Reshaping a minibinder against a transglutaminase domain-containing protein

The binder covers a mixed surface on a transglutaminase domain-containing protein from the Patescibacteria group. A loop offers backbone groups and small side chains, while a nearby helical stretch presents an isoleucine and a tryptophan alongside lysines.

Target sequence: MKKNIEQLEKNQPKSQTEINQTVLDFLGNLTITIPQDLTVLKDKILNALESRPYNDKTKEHADSIQWKRTASKIIFDGYIYEGKACSDLAIVFLTLCKAAGVDGRLVKLKSIDGKKTHSIAEVNLNSIWYRIDPSARNSVPCEGALTNESIWGKKFKVWKKGRDVWDLNLSNINDEDKIRKHN

Starting binder, 65 residues: MREYTEEEFKEIAELVIEVLKEEPGLSPEDQARNLASSLVMINDIEISLEDALEFLKMAREEMEK

Predicted structure:
């Protein structure tokens, strides 16, 4: 019986959104049935993870782990780097939604001027898509999948949507130019 | 309400209209939350929730004319 846990720990995850006991323990008894539950989940994540500063002392480590952690690893580590964590937070959020039985996807955005990239989440709750930015304390879910014609579409363009950044062939900080230079 | 530059006012006015068009089902408070969130992310503009509520109120009144 206990042997299964050790073997699961040896098997490397194939997606950032794989569910394990760390994810289930964090979710606890939270359920997601109405849009407001998405805000509760986001706030739980933001309250639980330490926001470490991104500066000259932390840059090397922060860059070395960009897009490398699974949701369970991020939860276990207990921290993100301020200003560099939109994908990490979206991935944790989406993984916990999935553990609660709610489908979602990561939306990777690039600014029209080419200077910024950003990640948000889209969640399908009761056959309705909601968009939310899990990295933003003030963000609340809004009905409707993000398009290039919405608020963000005037200043940002949807680059790709997928399960997580690995699904989008993004695995390390050097892949950021792949987004910014995409034609 | 804090002092805003002319450039900030232009950016705020654009996003306020988009929030009213794209998020009509949200309460005024939730619209203000999303307006404030979007202004930080898109424009690097900090506003309080009280100011966001006021901008939304002003825009609704203008649209009624």
């Amino acid at each position: 019986m206990k042997k299964n846990i050790e073997q699961l720990e040896k098997n490397q995850p194939k997606s950032q959104t794989e569910i394990n006991q760390t994810v289930l323990d964090f979710l606890g008894n939270l359920t997601i049935t109405i849009p407001q539950d998405l805000t509760v989940l986001k706030d739980k994540i933001l309250n639980a993870l330490e926001s470490r500063p991104y500066n000259d002392k932390t840059k090397e480590h922060a860059d070395s782990i960009q897009w490398k952690r699974t949701a369970s690893k991020i939860i276990f580590d207990g921290y993100i780097y301020e200003g560099k964590a939109c994908s990490d937070l979206a991935i944790v959020f989406l993984t916990l939604c999935k553990a609660a039985g709610v489908d979602g996807r990561l939306v990777k955005l690039k600014s029209i001027d080419g200077k910024k990239t950003h990640s948000i989440a889209e969640v399908n709750l009761n056959s309705i898509w909601y968009r939310i930015d899990p990295s933003a304390r003030n963000s609340v879910p809004c009905e409707g999948a993000l398009t290039n014609e919405s608020i963000w579409g005037k200043k940002f363009k949807v680059w790709k949507k997928g399960r997580d950044v690995w699904d989008l062939n993004l695995s390390n900080i050097n892949d950021e130019d792949k987004i910014r230079k995409h034609n | 309400m804090r002092e805003y530059t002319e450039e900030e006012f232009k950016e705020i006015a654009e996003l306020v209209i988009e929030v009213l068009k794209e998020e009509p089902g949200l309460s005024p408070e939730d619209q203000a939350r999303n307006l404030a969130s979007s202004l930080v992310m898109i424009n690097d503009i900090e506003i309080s929730l009280e100011d966001a509520l006021e901008f939304l109120k002003m825009a609704r009144e203008e649209m009624e004319k």

All structures and binding effects described here are computed predictions, not laboratory measurements. Each variant is built on the current lead, the best design so far, and compared with it. Replacements are always in the binder, and residues numbered above 65 always belong to the target.

The first variant, E22L/N34L/L49F, has a strongly negative predicted effect. L22 keeps the contact with target I151, and F49 has no steady partner. N34, in the binder's second helix, hydrogen-bonds to the backbone of target V140, whereas leucine cannot and rests against C142 instead. That lost bond is a plausible contributor.

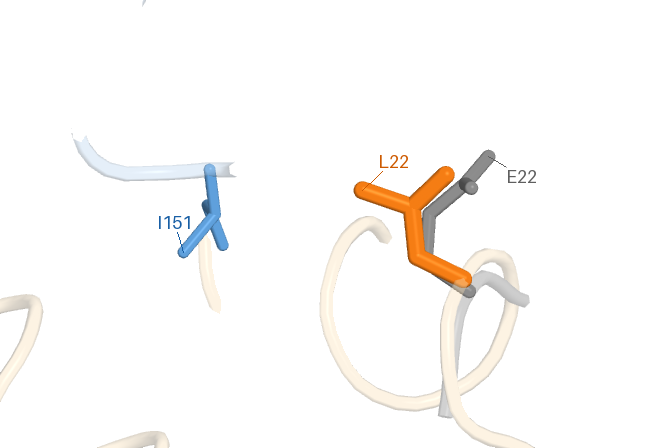
E22L beside target I151, with the old binder overlaid on the new pose, the old side chain gray, the new one orange and the target blue. Each close-up shows one of several predicted models, with close polar atoms joined by dashes; the text counts only contacts that most of the models share.

For N34S/M41A/N43Y, all in the second helix, the predicted effect is also strongly negative. The shorter S34 loses the V140 bond. M41 lies against target H118, W152 and F156, but alanine reaches only W152. Y43 gains contact with target K155, apparently too little to compensate.

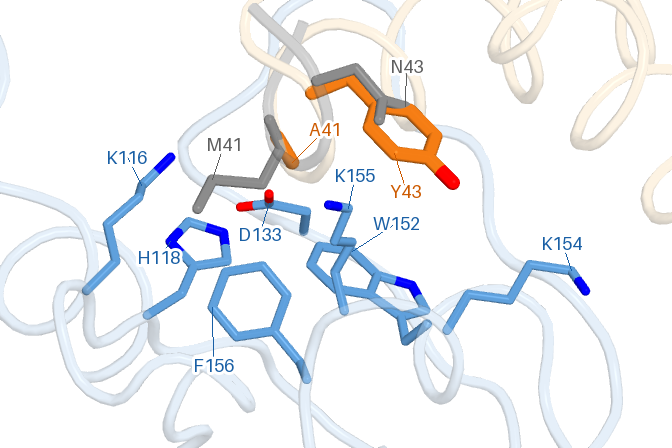
M41A and N43Y with target K116, H118, W152, K155 and F156.

E11L/V19T/S37R brings a large negative predicted effect. In the current lead, E11 forms a salt bridge with target K155, V19 grazes I151, and S37 sits against loop residues N138 and S139. Arginine may crowd that loop, but the variant cannot be placed reliably, so its contacts are unknown.

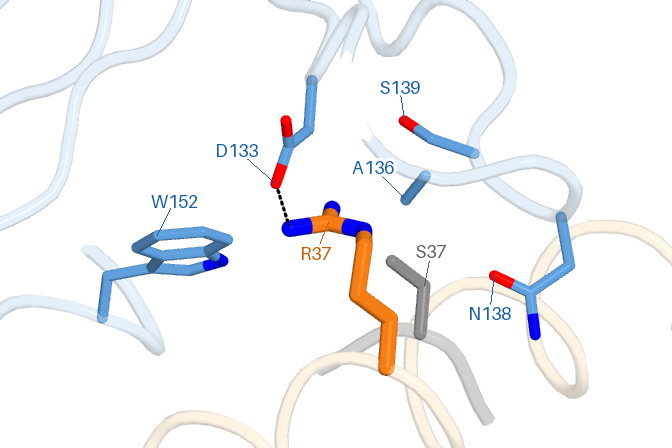
S37R with target D133, A136, N138, S139 and W152.

The predicted effect of E14H/E18D/I42L is negative. In the first helix, H14 gives up a faint contact with target K155 and E11 loses its salt bridge, while D18 gains one with K154. L42 still meets target W152 and F156, but trades packing against K155 for a backbone hydrogen bond. These mixed changes reveal no clear cause.

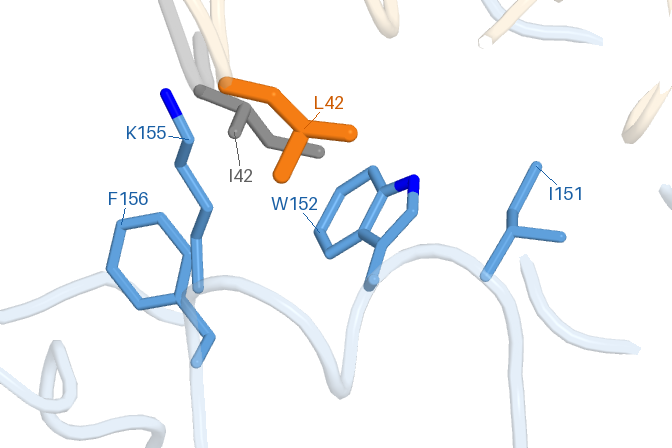
I42L with target I151, W152, K155 and F156.

With G25R/A36I, the predicted effect is positive, and this variant becomes the current lead. G25, in the loop between the first two helices, has no steady partner, whereas arginine forms a salt bridge with target E143. The larger I36 turns a glancing contact with N138 into packing. Binder R33 also gains hydrogen bonds to the R137 and N138 backbone, though it approaches the like-charged target K42. Either replacement, or both, could be responsible.

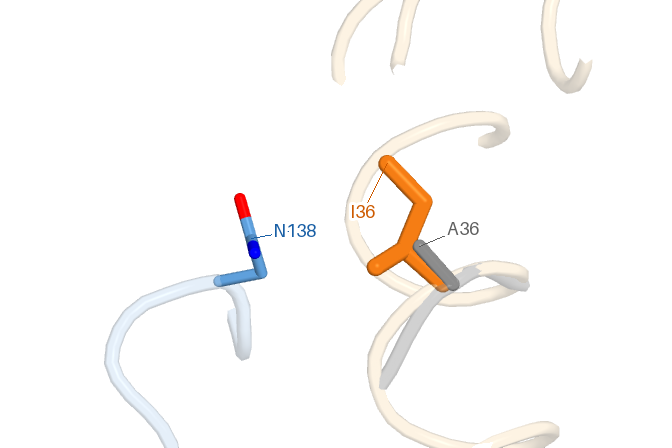
A36I beside target N138.

E22L/N34T/S37P has a strongly negative predicted effect and yields no dependable pose. In the current lead, E22 pairs with target R131 and hydrogen-bonds to the I151 backbone, neither of which a leucine side chain can do. Threonine may fall short of N34's bond to V140, and proline may distort the second helix.

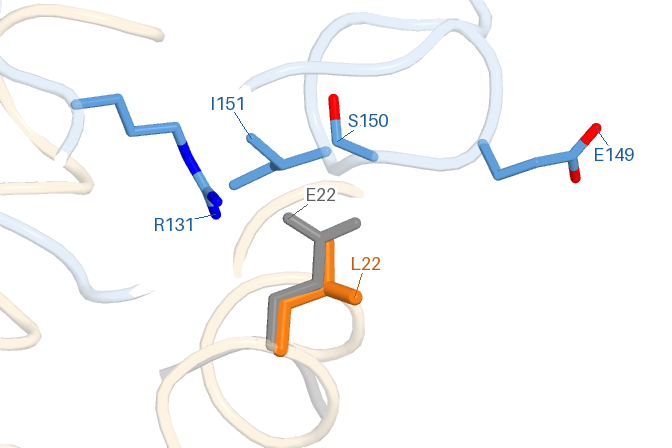
E22L, overlaid on the earlier design's pose, with target R131, E149, S150 and I151.

For E11Y/L26A/M41F, the predicted effect is negative by a wide margin. Y11 loses the K155 salt bridge, and A26 loses light contact with target V140 and P141. F41 keeps methionine's aromatic partners, but binder D44 loses its salt bridge with K116. The contacts do not show which change matters most.

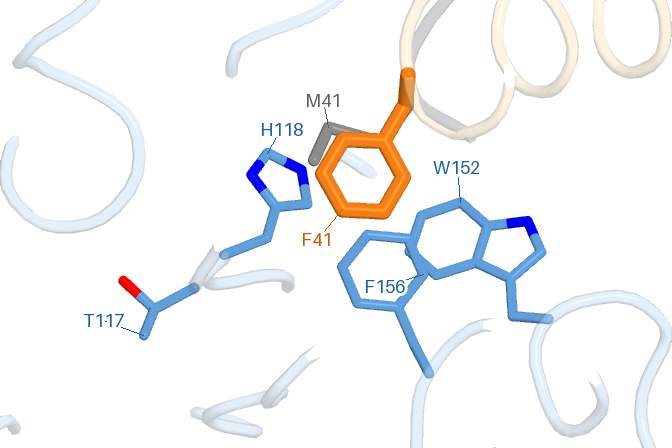
M41F with target T117, H118, W152 and F156.

A large negative predicted effect follows from D30N/N34D/S37D, whose placement is uncertain. All three positions face the target loop in the current lead, D30 and N34 at V140 and S37 at N138. Aspartate lacks asparagine's hydrogen-bond donor, and pressing charged groups against the loop may be costly.

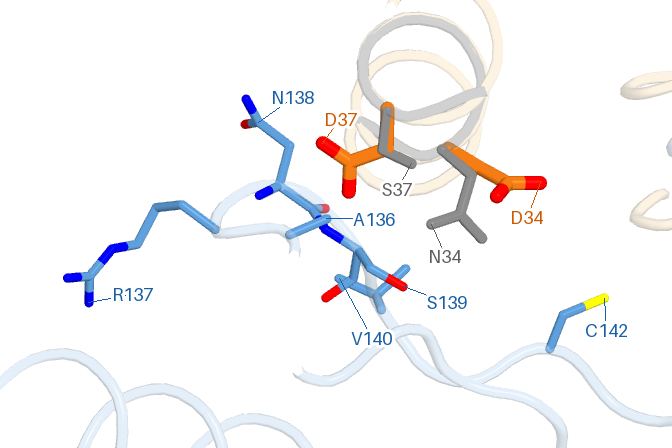
N34D and S37D, overlaid on the earlier design's pose, with target N138, S139, V140 and C142.

S38L/M41R/D44G has a positive predicted effect, and all three replacements carry forward. Where S38 only brushes target W152, leucine packs against both I151 and W152, a good match for these hydrophobic side chains. R41 gives up F156 but still lies against H118 and W152, adding hydrogen bonds to H118 and S135. G44 drops the K116 salt bridge, a loss the combination tolerates.

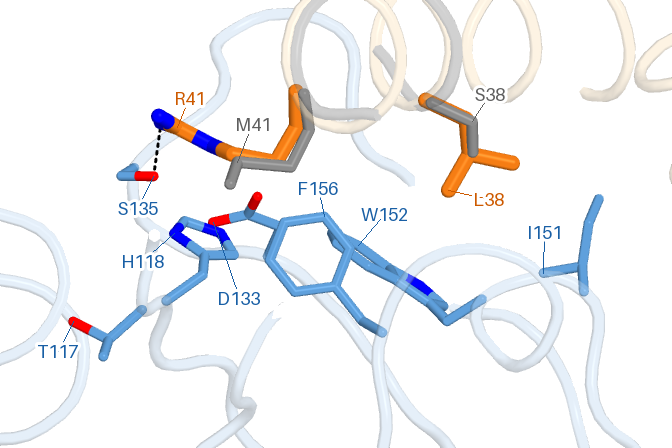
M41R and S38L with target H118, D133, S135, I151 and W152.

The predicted effect of E23V/R33F/I36T is strongly negative. V23 retains contact with target C142, and T36 swaps packing against N138 for a hydrogen bond. F33 still touches N138 but loses V140 and arginine's bonds to the R137 and N138 backbone. Thinner contact along this loop may explain the result.

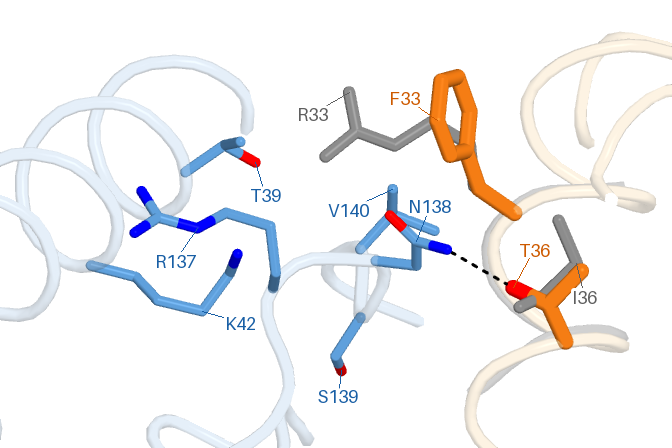
R33F and I36T with target K42, R137, N138, S139 and V140.

With V19L/S37R/I42V, the predicted effect is again strongly negative, and no reliable pose emerges. V19 packs against target I151 in the current lead, and I42 against W152, K155 and F156. Their replacements are conservative, so suspicion falls on the recurring S37R, although it is not isolated.

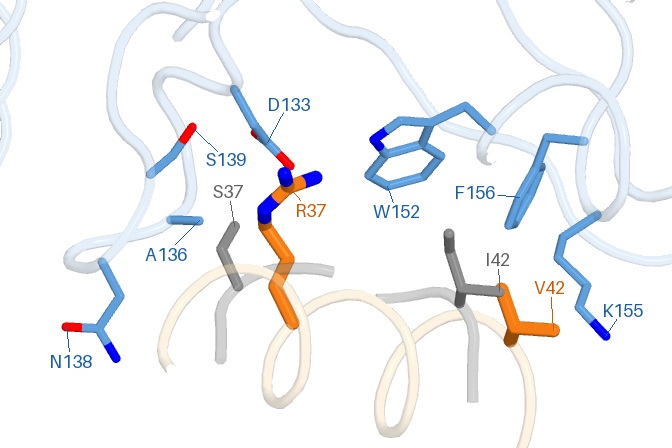
S37R and I42V with target N138, S139, W152, K155 and F156.

E22R/E23Y/N34L produces a large negative predicted effect and leaves the binder's position unresolved. Judging from the current lead, R22 would bring positive charge toward target R131, Y23 would add bulk at C142, and L34 would remove the bond to V140.

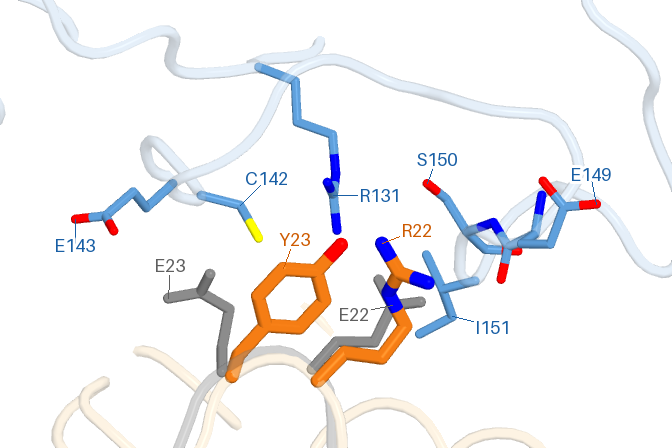
E22R and E23Y, overlaid on the earlier design's pose, with target R131, C142, E143 and I151.

For E22D/R33K/R41E, the predicted effect is roughly neutral, and the current lead stays. D22 preserves glutamate's contacts. K33 keeps the packing on target N138 and V140 without the backbone bonds, suggesting those bonds are dispensable. E41 still hydrogen-bonds to H118 and lies against W152, but approaches the like-charged D133. Gains elsewhere, including a salt bridge from binder E23 to R131, may offset this.

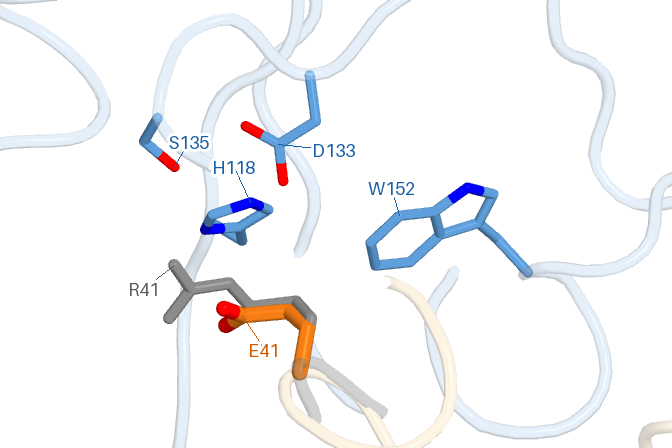
R41E with target H118, D133, S135 and W152.

L15V/E23R/R25L has a strongly negative predicted effect. L25 loses the salt bridge to target E143, and R23 takes it over, adding a backbone hydrogen bond. V15 packs more closely on I151, but binder V19 loses I151, E22 loses S150, and E11 loses its K155 pairing. Reaching E143 from position 23 may shift the first helix unfavorably.

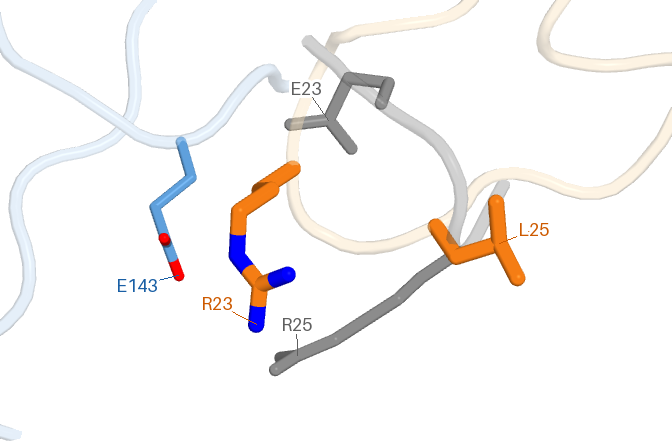
E23R and R25L beside target E143, with the old binder overlaid on the new pose.

The predicted effect of V16A/E18D/E23Q is positive, and these replacements are kept. Position 16 has no steady target contact before or after, and Q23 stays against C142. D18 retains I151 and adds a salt bridge with K154, which binder L15 now touches too. Binder I42 moves from W152 and K155 to I151, and E11 loses its salt bridge, so that pairing appears unnecessary. E18D also occurs in an earlier negative variant, so its new bridge alone does not guarantee a gain.

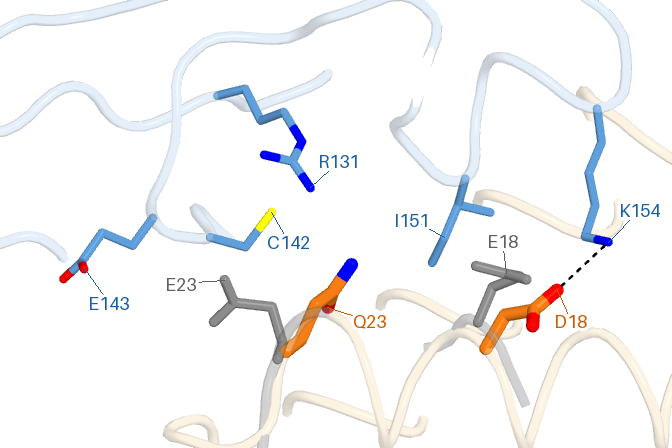
E18D and E23Q with target R131, C142, E143, I151 and K154.

This variant is the best overall, with predicted binding far better than the starting design's and a confidently modelled interface. It carries V16A/E18D/E23Q/G25R/A36I/S38L/M41R/D44G.

Final sequence: MREYTEEEFKEIAELAIDVLKEQPRLSPEDQARNLISLLVRINGIEISLEDALEFLKMAREEMEK

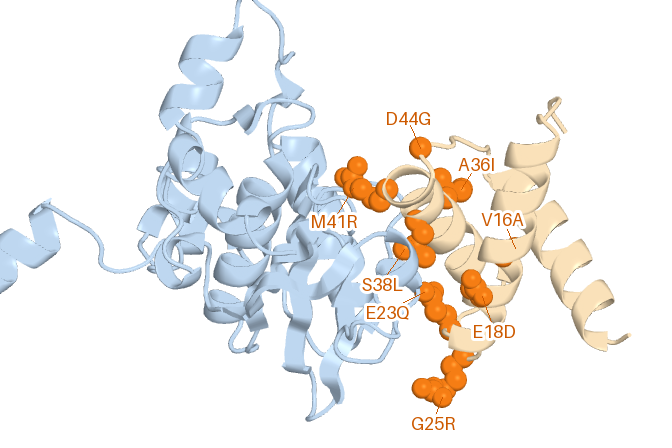
The final complex, with the target pale blue, the binder pale orange and side chains that differ from the start as orange spheres.

The predictions favor a binder that covers target I151 and W152 while following the loop around N138 and V140. Hydrophobic side chains at binder positions 15, 19, 38 and 42 surround I151, and a long side chain at 41 spans H118 and W152. Along the loop, the favored set is arginine or lysine at 33, asparagine at 34, isoleucine at 36 and a small serine at 37. Complementary charges complete the interface, with acids at 18 and 22 facing target K154 and R131, and arginine at 25 facing E143.

The predictions most consistently disfavor replacing N34 or S37. They also argue against leucine or arginine at 22, alanine or phenylalanine at 41, and moving the loop arginine from 25 to 23. Because every variant combines replacements, these single-position preferences remain inferences.